User: The target is zebrafish fatty acid binding protein 1-B.1: MSFTGKYQLESQEGFVEFMKAVGLPDDMIEKGKDIKSVSEIEENGNQFKVTVTTGSKVLTNSFTIGQEADIETLTGERVKTIVNREGNKLKVVLNRITSITELVDANTLVNTLTLGGLVYKRISKRVA

The starting antibody Fv, numbered sequentially along its heavy (HC) and light (LC) chains, is: VH: QVQLVQSGAEVKKPGSSVKVSCKASGYISDKTYIHWVRQAPGQGLEWMGEILPKKGPTDYNQRFKGRVTITADESTSTAYMELSSLRSEDTAVYYCARHDVDDGSYLPIWGQGTLVTVSS VL: DIVMTQTPLSLSVTPGQPASISCRSSQSLVFLFVDTPLHWYLQKPGQSPQLLIYEVSNRFSGVPDRFSGSGSGTDFTLKISRVEAEDVGVYYCMQSLYNPYTFGQGTKLEIK

In silico complex, binder last:
């Protein structure tokens, strides 16, 4: 299956506990937890461009599978790392956070972030 | 118009506790945060913690954890800050401040301050 | 804790002249889901702090347009285009992204 598409966040699990572990105060977590996001993925061979949009804010990362890339995290940290692919899964380690992005079916994108024993899961549906 | 009115100045002995009140005019919603900030004489501002009254205290500055207790009474629209095991270094003006989370995490509304003097 | 470093710590300004205050955070204040929560306060002599600028560059209600804020990431600036006598006091930046909230050391502004 191709990752290429536009995906709208439908639900998420574990946001509050994950962001507490990141170090955010409760009021900041409350402000961020209900924000809608759209993920756009362009896949061309091993080359990827992933754009996440939340309101007026945009985070874009480009990488080639298996090659070192400079990845910007949701807190503005830049991490030199390698994105690896196994079938319908993309895996990357961002310092203490492991990110797995998976097409679980043709229309469902699941992004799972792990920090220690904490799991933050995002479930998005293809809209284009 | 929202205002925060704090209790009056206090003089305390070392080793005792102080409890400062902060009464909000108007409605306190399930999105209203009350913060406590102190300022020692001639010094800068130091954040102590925050409370979401319907949820209880949500965050403390680790420097004060174990000595500071923040509480609220929704029926009276009043928040409280209690600081225990007082030392002379705790002499300061104690402010409460307020924001609603929909407006962001800046503090637009401050109480008048409560001077707490710790001396033997 | 996020350290907020202000420079200068004091300013003496002739009325009508500009002033500029720098604030640097020890780490980035970016979070994808919110505007950067870096704020500026003025504490006039004998008063409680009052909000001037929120989220880097937004003037709070009633704040004169001679006050402006700018910056991103770790480096932020408050500017006063023409200082007036009523601007005397101590200016603080504050970050509210990470627990604990932290303030800069303060910048005392005086008229000479």
């Amino acid at each position: 299956m191709s990752f290429t598409g536009k995906y709208q966040l439908e639900s998420q699990e574990g946001f509050v506990e994950f962001m507490k572990a990141v170090g955010l105060p409760d009021d900041m977590i409350e402000k961020g937890k209900d924000i809608k996001s759209v993920s756009e993925i362009e896949e061309n061979g091993n080359q990827f461009k992933v754009t996440v949009t939340t309101g007026s804010k945009v985070l874009t990362n480009s990488f080639t599978i298996g090659q070192e890339a400079d990845i910007e995290t949701l807190t503005g940290e830049r991490v030199k790392t390698i994105v690896n692919r196994e079938g319908n899964k993309l895996k990357v380690v961002l310092n203490r956070i492991t990110s797995i992005t998976e097409l679980v079916d043709a229309n469902t994108l699941v992004n799972t972030l792990t920090l220690g024993g904490l799991v933050y899961k995002r479930i998005s549906k293809r809209v284009a | 118009q929202v205002q925060l009115v704090q209790s009056g100045a206090e003089v305390k002995k070392p080793g005792s506790s102080v409890k400062v009140s902060c009464k909000a005019s108007g409605y306190i919603s399930d999105k209203t945060y009350i913060h406590w900030v102190r300022q020692a004489p001639g010094q800068g501002l130091e954040w102590m913690g925050e409370i979401l009254p319907k949820k209880g205290p949500t965050d403390y500055n680790q420097r004060f954890k174990g000595r500071v207790t923040i509480t609220a009474d929704e029926s009276t629209s009043t928040a409280y800050m209690e600081l225990s095991s007082l030392r002379s270094e705790d002499t300061a003006v104690y402010y409460c401040a307020r924001h609603d989370v929909d407006d962001g995490s800046y503090l637009p509304i401050w109480g008048q301050g409560t001077l707490v003097t710790v001396s033997s | 804790d996020i350290v907020m470093t202000q420079t200068p710590l004091s300013l003496s300004v002739t009325p009508g002249q500009p002033a500029s205050i720098s604030c640097r955070s020890s780490q980035s204040l970016v979070f994808l889901f919110v505007d950067t929560p870096l704020h500026w306060y003025l504490q006039k002599p004998g008063q409680s702090p009052q909000l001037l600028i929120y989220e880097v560059s937004n003037r709070f209600s009633g704040v004169p347009d001679r006050f402006s804020g700018s910056g991103s990431g770790t480096d932020f600036t408050l500017k006063i285009s023409r200082v007036e006598a009523e601007d005397v006091g101590v200016y603080y930046c504050m970050q509210s992204l990470y627990n604990p909230y932290t303030f800069g050391q303060g910048t005392k502004l005086e008229i000479k």

Advisor: All structures and binding changes here are computational predictions, not observations.

User: What is the expected affinity change for HC S105R with LC L32K and Y101R?

Advisor: HC S105 grazes target D27 and M28. LC L32 sits against target V52, T54, L59 and L74, and LC Y101 contacts target P25 and D27. A large decrease is expected. No reliable pose emerges, though burying lysine among hydrophobic residues is one plausible cost.

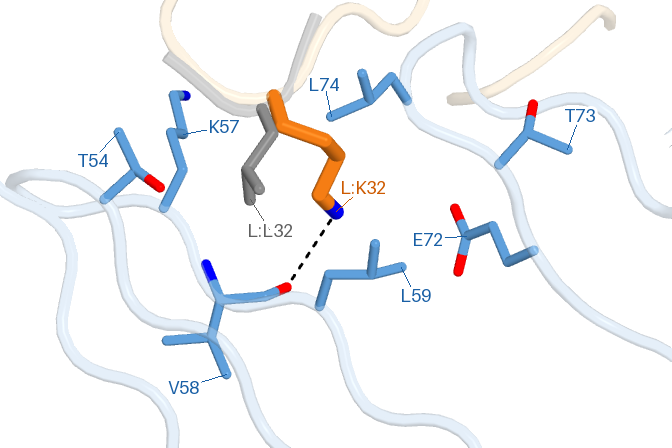
LC L32K near target T54, L59 and L74, with the old side chain gray, the new one orange and target residues blue. Throughout, dashed lines are the polar contacts of just the one model drawn; the discussion ignores those that don't recur across predictions.

User: Would HC G104Q with LC F31T and V34D outcompete the starting design?

Advisor: HC G104 brushes target K31, LC F31 meets target M19, L24 and L74, and LC V34 rests on target M28 and K31. No, it is predicted to lose badly. Its pose is uncertain, but polar replacements may suit this oily patch poorly.

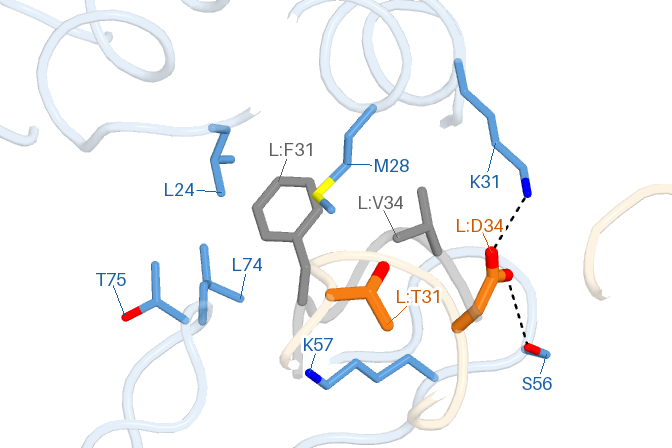
LC F31T and V34D near target L24, M28, K31 and L74.

User: Is LC V34G alone bad news for binding?

Advisor: It removes the side chain lying against target M28 and K31. Probably yes, according to the prediction. Glycine only grazes target K57, and LC F31 trades its usual partners for target M28, suggesting that valine helps position this loop, CDR-L1.

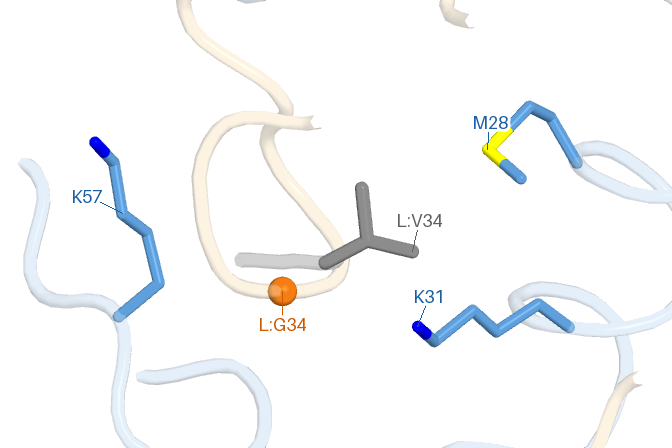
LC V34G near target M28, K31 and K57.

User: What happens to binding with HC E50N plus LC F31V and F33L?

Advisor: HC E50 lies near the similarly charged target D27. LC F31 touches target M19, L24 and L74, and LC F33 touches target F15, I35 and T54. Predicted binding falls sharply. HC N50 skims target D27, LC V31 reaches only target T75, and LC L33 keeps only target F15. Lost packing likely outweighs any relief from repulsion.

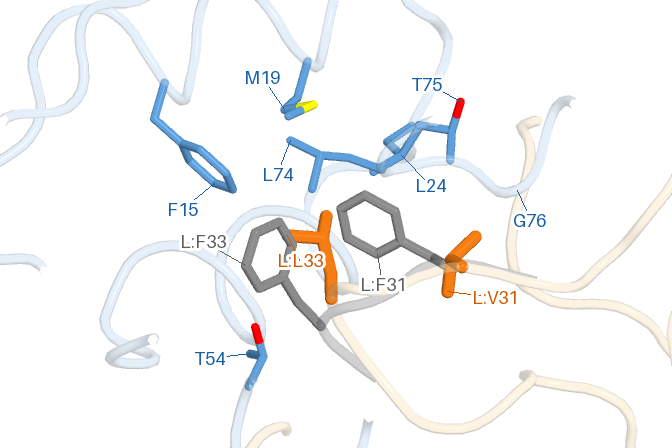
LC F31V and F33L near target F15, M19, L24 and T75.

User: Assess whether HC D59Y and H99K with LC S28Q damage binding.

Advisor: HC D59 contacts target P25 and the D26 backbone, HC H99 hydrogen-bonds to target D27, and LC S28 skims target T75 and G76. They don't; modelled binding is about level. HC K99 forms a salt bridge with target D27, perhaps offsetting the contacts missing at HC Y59, while LC Q28 stays peripheral. The start remains the best design so far.

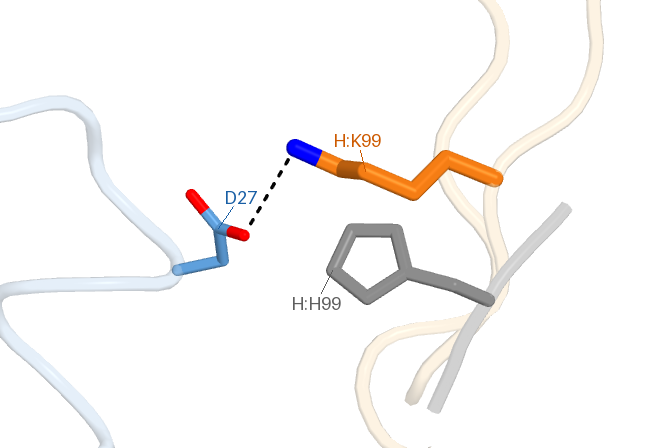
HC H99K beside target D27.

User: What's the verdict on HC D59K with LC F31W and V34Q?

Advisor: HC D59 meets target P25 and D26, while the LC pair covers target M19, L24, M28, K31 and L74. Unfavourable, with far weaker predicted binding. There is no dependable pose to explain why, though tryptophan may be too bulky here.

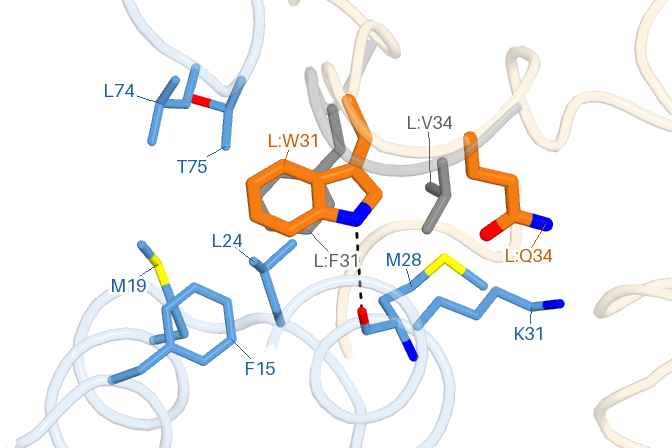
LC F31W and V34Q near target M19, L24, M28 and K31.

User: How should affinity change with HC Y33K and E50N plus LC L32Q?

Advisor: HC Y33 contacts target D26 and D27, HC E50 sits near target D27, and LC L32 nestles among target V52, T54, L59 and L74. A large decrease is predicted. HC K33 pairs with target D27 and LC Q32 hydrogen-bonds to target T54, but several HC contacts with target P25 and D26 vanish. The new polar bonds apparently cannot repay those losses and the burial of an amide.

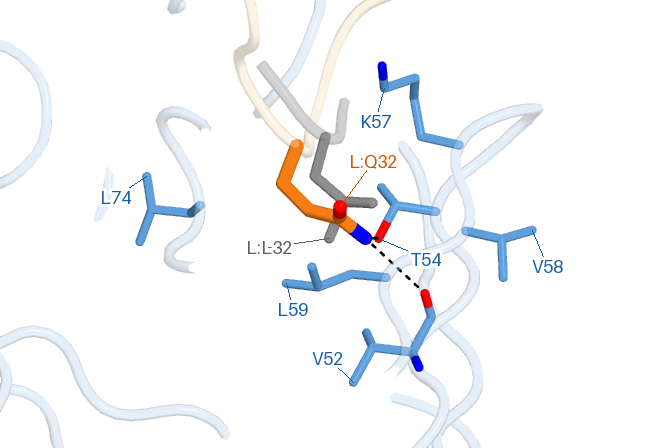
LC L32Q near target V52, T54, L59 and L74.

User: Would LC V30S outcompete the best design so far?

Advisor: LC V30 leans on target T75 and G76. No, it is expected to lose by a wide margin. Serine replaces that packing with a backbone hydrogen bond to target G76, while HC Y33 loses target D26. This small substitution may shift how the whole antibody sits.

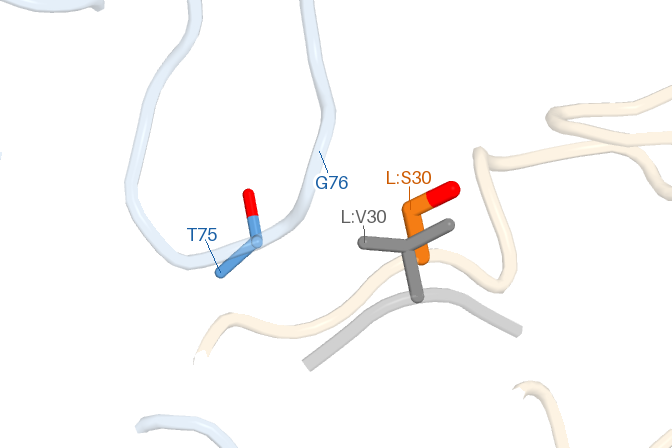
LC V30S beside target T75 and G76.

User: Is HC V101I with LC V30T and V34G bad news?

Advisor: HC V101 touches target D27, E30 and K31, while the LC valines cover target T75, G76, M28 and K31. Yes, predicted binding is far weaker. HC I101 loses target K31, LC T30 keeps only target G76, and LC G34 bonds through its backbone to target K57. Thinner packing is a plausible cause.

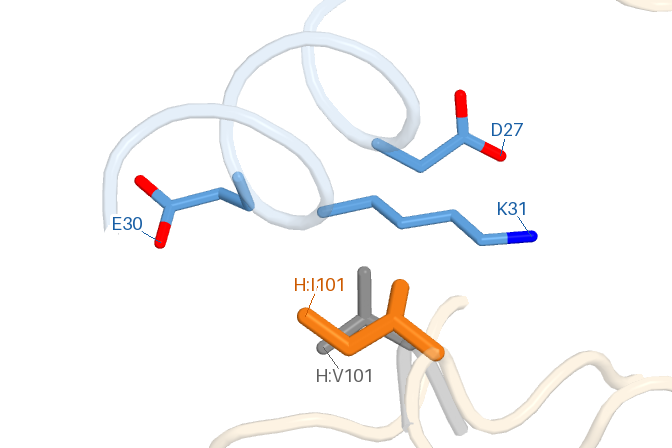
HC V101I near target D27, E30 and K31.

User: Suppose HC L52R, LC V30E and LC N99V go in. What happens to binding?

Advisor: HC L52 hardly reaches target D26, LC V30 rests on target T75 and G76, and LC N99 contacts target G23 and P25. Predicted binding increases, and all three carry forward. HC R52 forms salt bridges with target D26 and E30, LC E30 forms one with target K57, and LC V99 keeps the existing contacts. Complementary charges likely help, though no single substitution can take the credit.

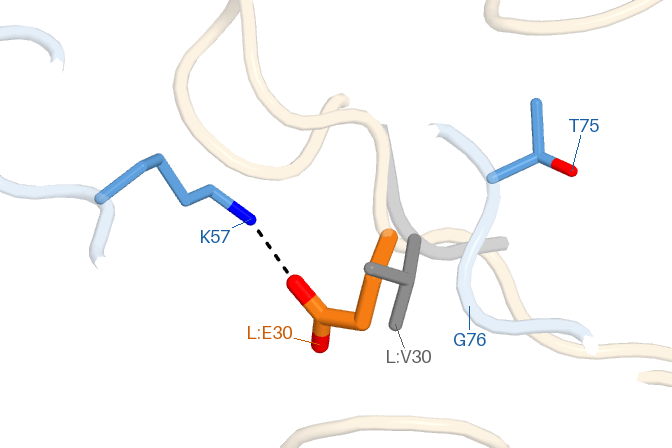
LC V30E near target K57, T75 and G76.

User: Assess whether adding HC P57I, HC V101L and LC L32F damages binding.

Advisor: HC P57 has no stable contact, HC V101 now touches target D27 and K31, and LC L32 lies against target V52, T54, K57, L59 and L74. It doesn't; computed binding improves, making this the best design so far. HC I57 reaches target D26, and HC L101 adds target E30. LC F32 meets target M19 and L74, keeping its backbone bond to the latter. LC F31 and F33 also gain contacts, so the combination may fill the site better.

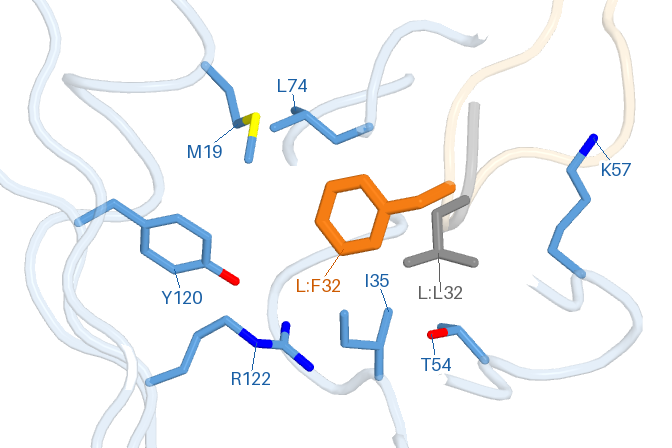
LC L32F near target M19, I35, T54 and L74.

User: What's the verdict on LC F31I?

Advisor: LC F31 now touches target M19, V22, L24, L74 and T75. Neutral: predicted binding is about the same, and phenylalanine stays. Isoleucine retains target L24 and T75 while LC F32 gains target I35, suggesting that a sizeable aliphatic residue suffices in this background.

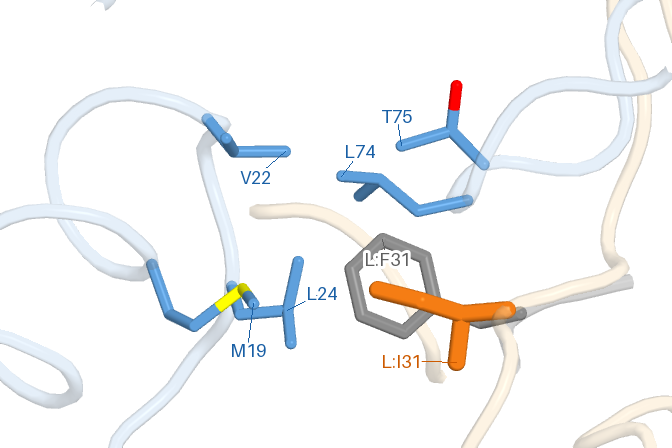
LC F31I near target M19, V22, L24 and T75.

User: What affinity change is expected for HC H99N with LC S96G and V99L?

Advisor: HC H99 hydrogen-bonds to target D27, LC S96 brushes target P25 and M28, and LC V99 contacts target G23 and P25. A decrease is expected. LC L99 adds target L24 and LC G96 remains marginal, but HC N99 scarcely reaches target D27, and HC Y106 loses its bond there. A looser hold on that aspartate may be responsible.

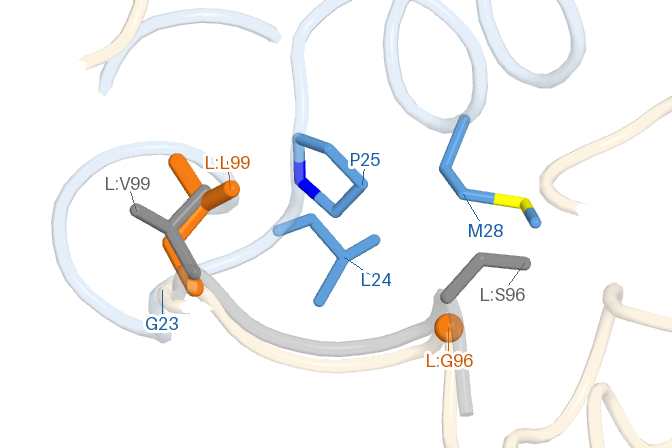
LC V99L and S96G near target G23, L24, P25 and M28.

User: Would the LC F32I, V34Y and Y98T variant outcompete the best design so far?

Advisor: LC F32 meets target M19 and L74, LC V34 contacts target M28 and K57, and LC Y98 covers target G23 and L24. No, the prediction has it losing. LC I32 and Y34 both touch more of the target, including L59 and G32 respectively, but LC T98 makes only glancing contact. Losing that tyrosine may matter, and more contacts need not mean a better fit.

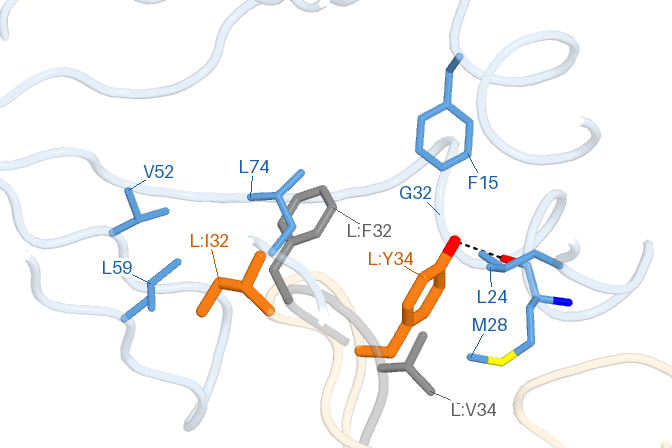
LC F32I and V34Y near target L24, M28, G32, L59 and L74.

User: Is HC R52Y bad news for binding?

Advisor: HC R52 pairs with target D26 and E30. Yes, mildly: predicted binding is slightly weaker. Tyrosine loses both salt bridges and only brushes target D26, suggesting a modest benefit from positive charge here.

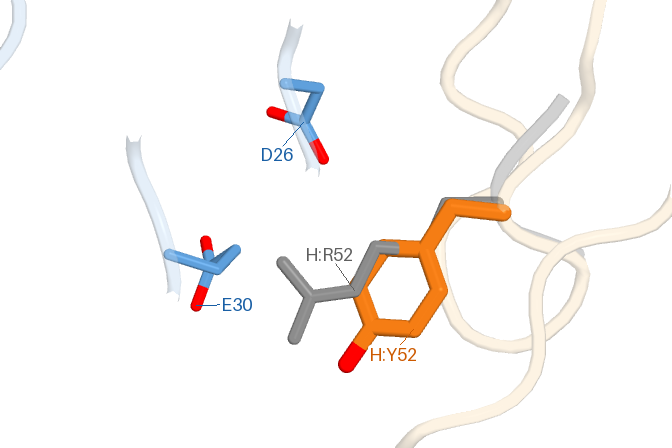
HC R52Y beside target D26 and E30.

User: What happens with HC H35E and L101R plus LC E30Q?

Advisor: HC H35 grazes target D27, HC L101 lies along target D27, E30 and K31, and LC E30 pairs with target K57. Predicted binding stays put, so none is kept. HC E35 makes no lasting contact, HC R101 preserves leucine's contacts, and LC Q30 swaps the salt bridge for packing against target G76. HC E50 no longer crowds target D27, so gains and losses may cancel.

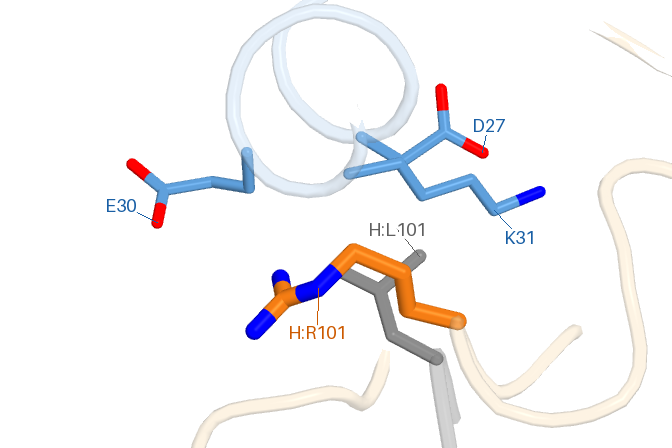
HC L101R near target D27, E30 and K31.

User: Assess whether LC Y101R alone damages binding.

Advisor: LC Y101 rests on target P25 and hydrogen-bonds to target D27. It doesn't; predicted binding improves slightly, and the substitution is kept. Arginine retains target P25 and forms a salt bridge with target D27, which likely explains the gain. The first variant also contained it, so that loss probably reflects its companions or the different background.

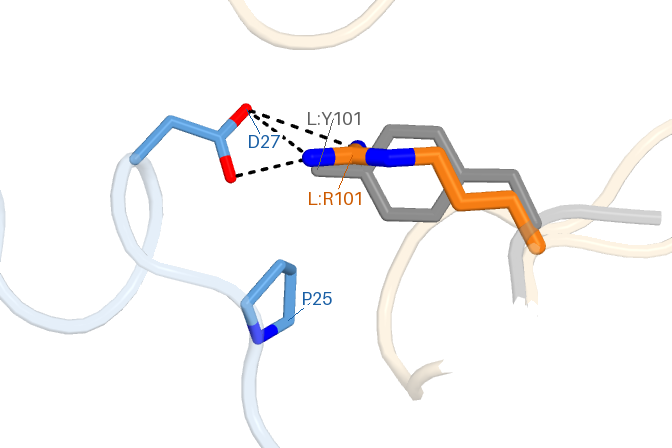
LC Y101R beside target P25 and D27.

User: Which design is best overall?

Advisor: It combines HC L52R, P57I and V101L with LC V30E, L32F, N99V and Y101R. It has a confidently modelled interface and is predicted to bind far better than the start: VH: QVQLVQSGAEVKKPGSSVKVSCKASGYISDKTYIHWVRQAPGQGLEWMGEIRPKKGITDYNQRFKGRVTITADESTSTAYMELSSLRSEDTAVYYCARHDLDDGSYLPIWGQGTLVTVSS VL: DIVMTQTPLSLSVTPGQPASISCRSSQSLEFFFVDTPLHWYLQKPGQSPQLLIYEVSNRFSGVPDRFSGSGSGTDFTLKISRVEAEDVGVYYCMQSLYVPRTFGQGTKLEIK

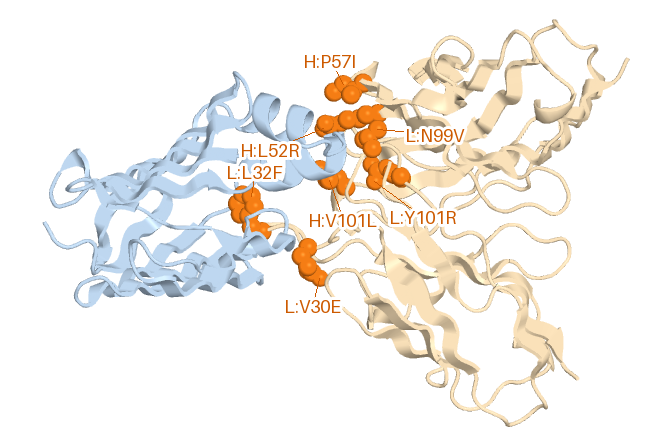
The final complex, with the target pale blue, the binder pale orange and side chains that differ from the start as orange spheres.

User: What does this target want from a binder?

Advisor: The predictions favour a hydrophobic loop tip, LC F31, F32 and F33, against target F15, M19, L24 and L74. Isoleucine is tolerated at LC 31. Nearby, they favour LC V34 on target M28, LC Y98 over target G23 and L24, and glutamate at LC 30 facing target K57, although glutamine may also serve.

At the acidic patch of target D26, D27 and E30, they favour positive charges and hydrogen-bond donors. Arginines at HC 52 and LC 101 each bring a small predicted gain, alongside bonds from HC Y33 and H99 and packing from HC I57 and L101.

They argue against serine at LC 30 and probably glycine at LC 34. On the weaker evidence of combined substitutions, they also disfavour small or very bulky residues at LC 31, polar or charged ones at LC 31, 32 and 34, and shorter side chains at HC 99 and LC 98.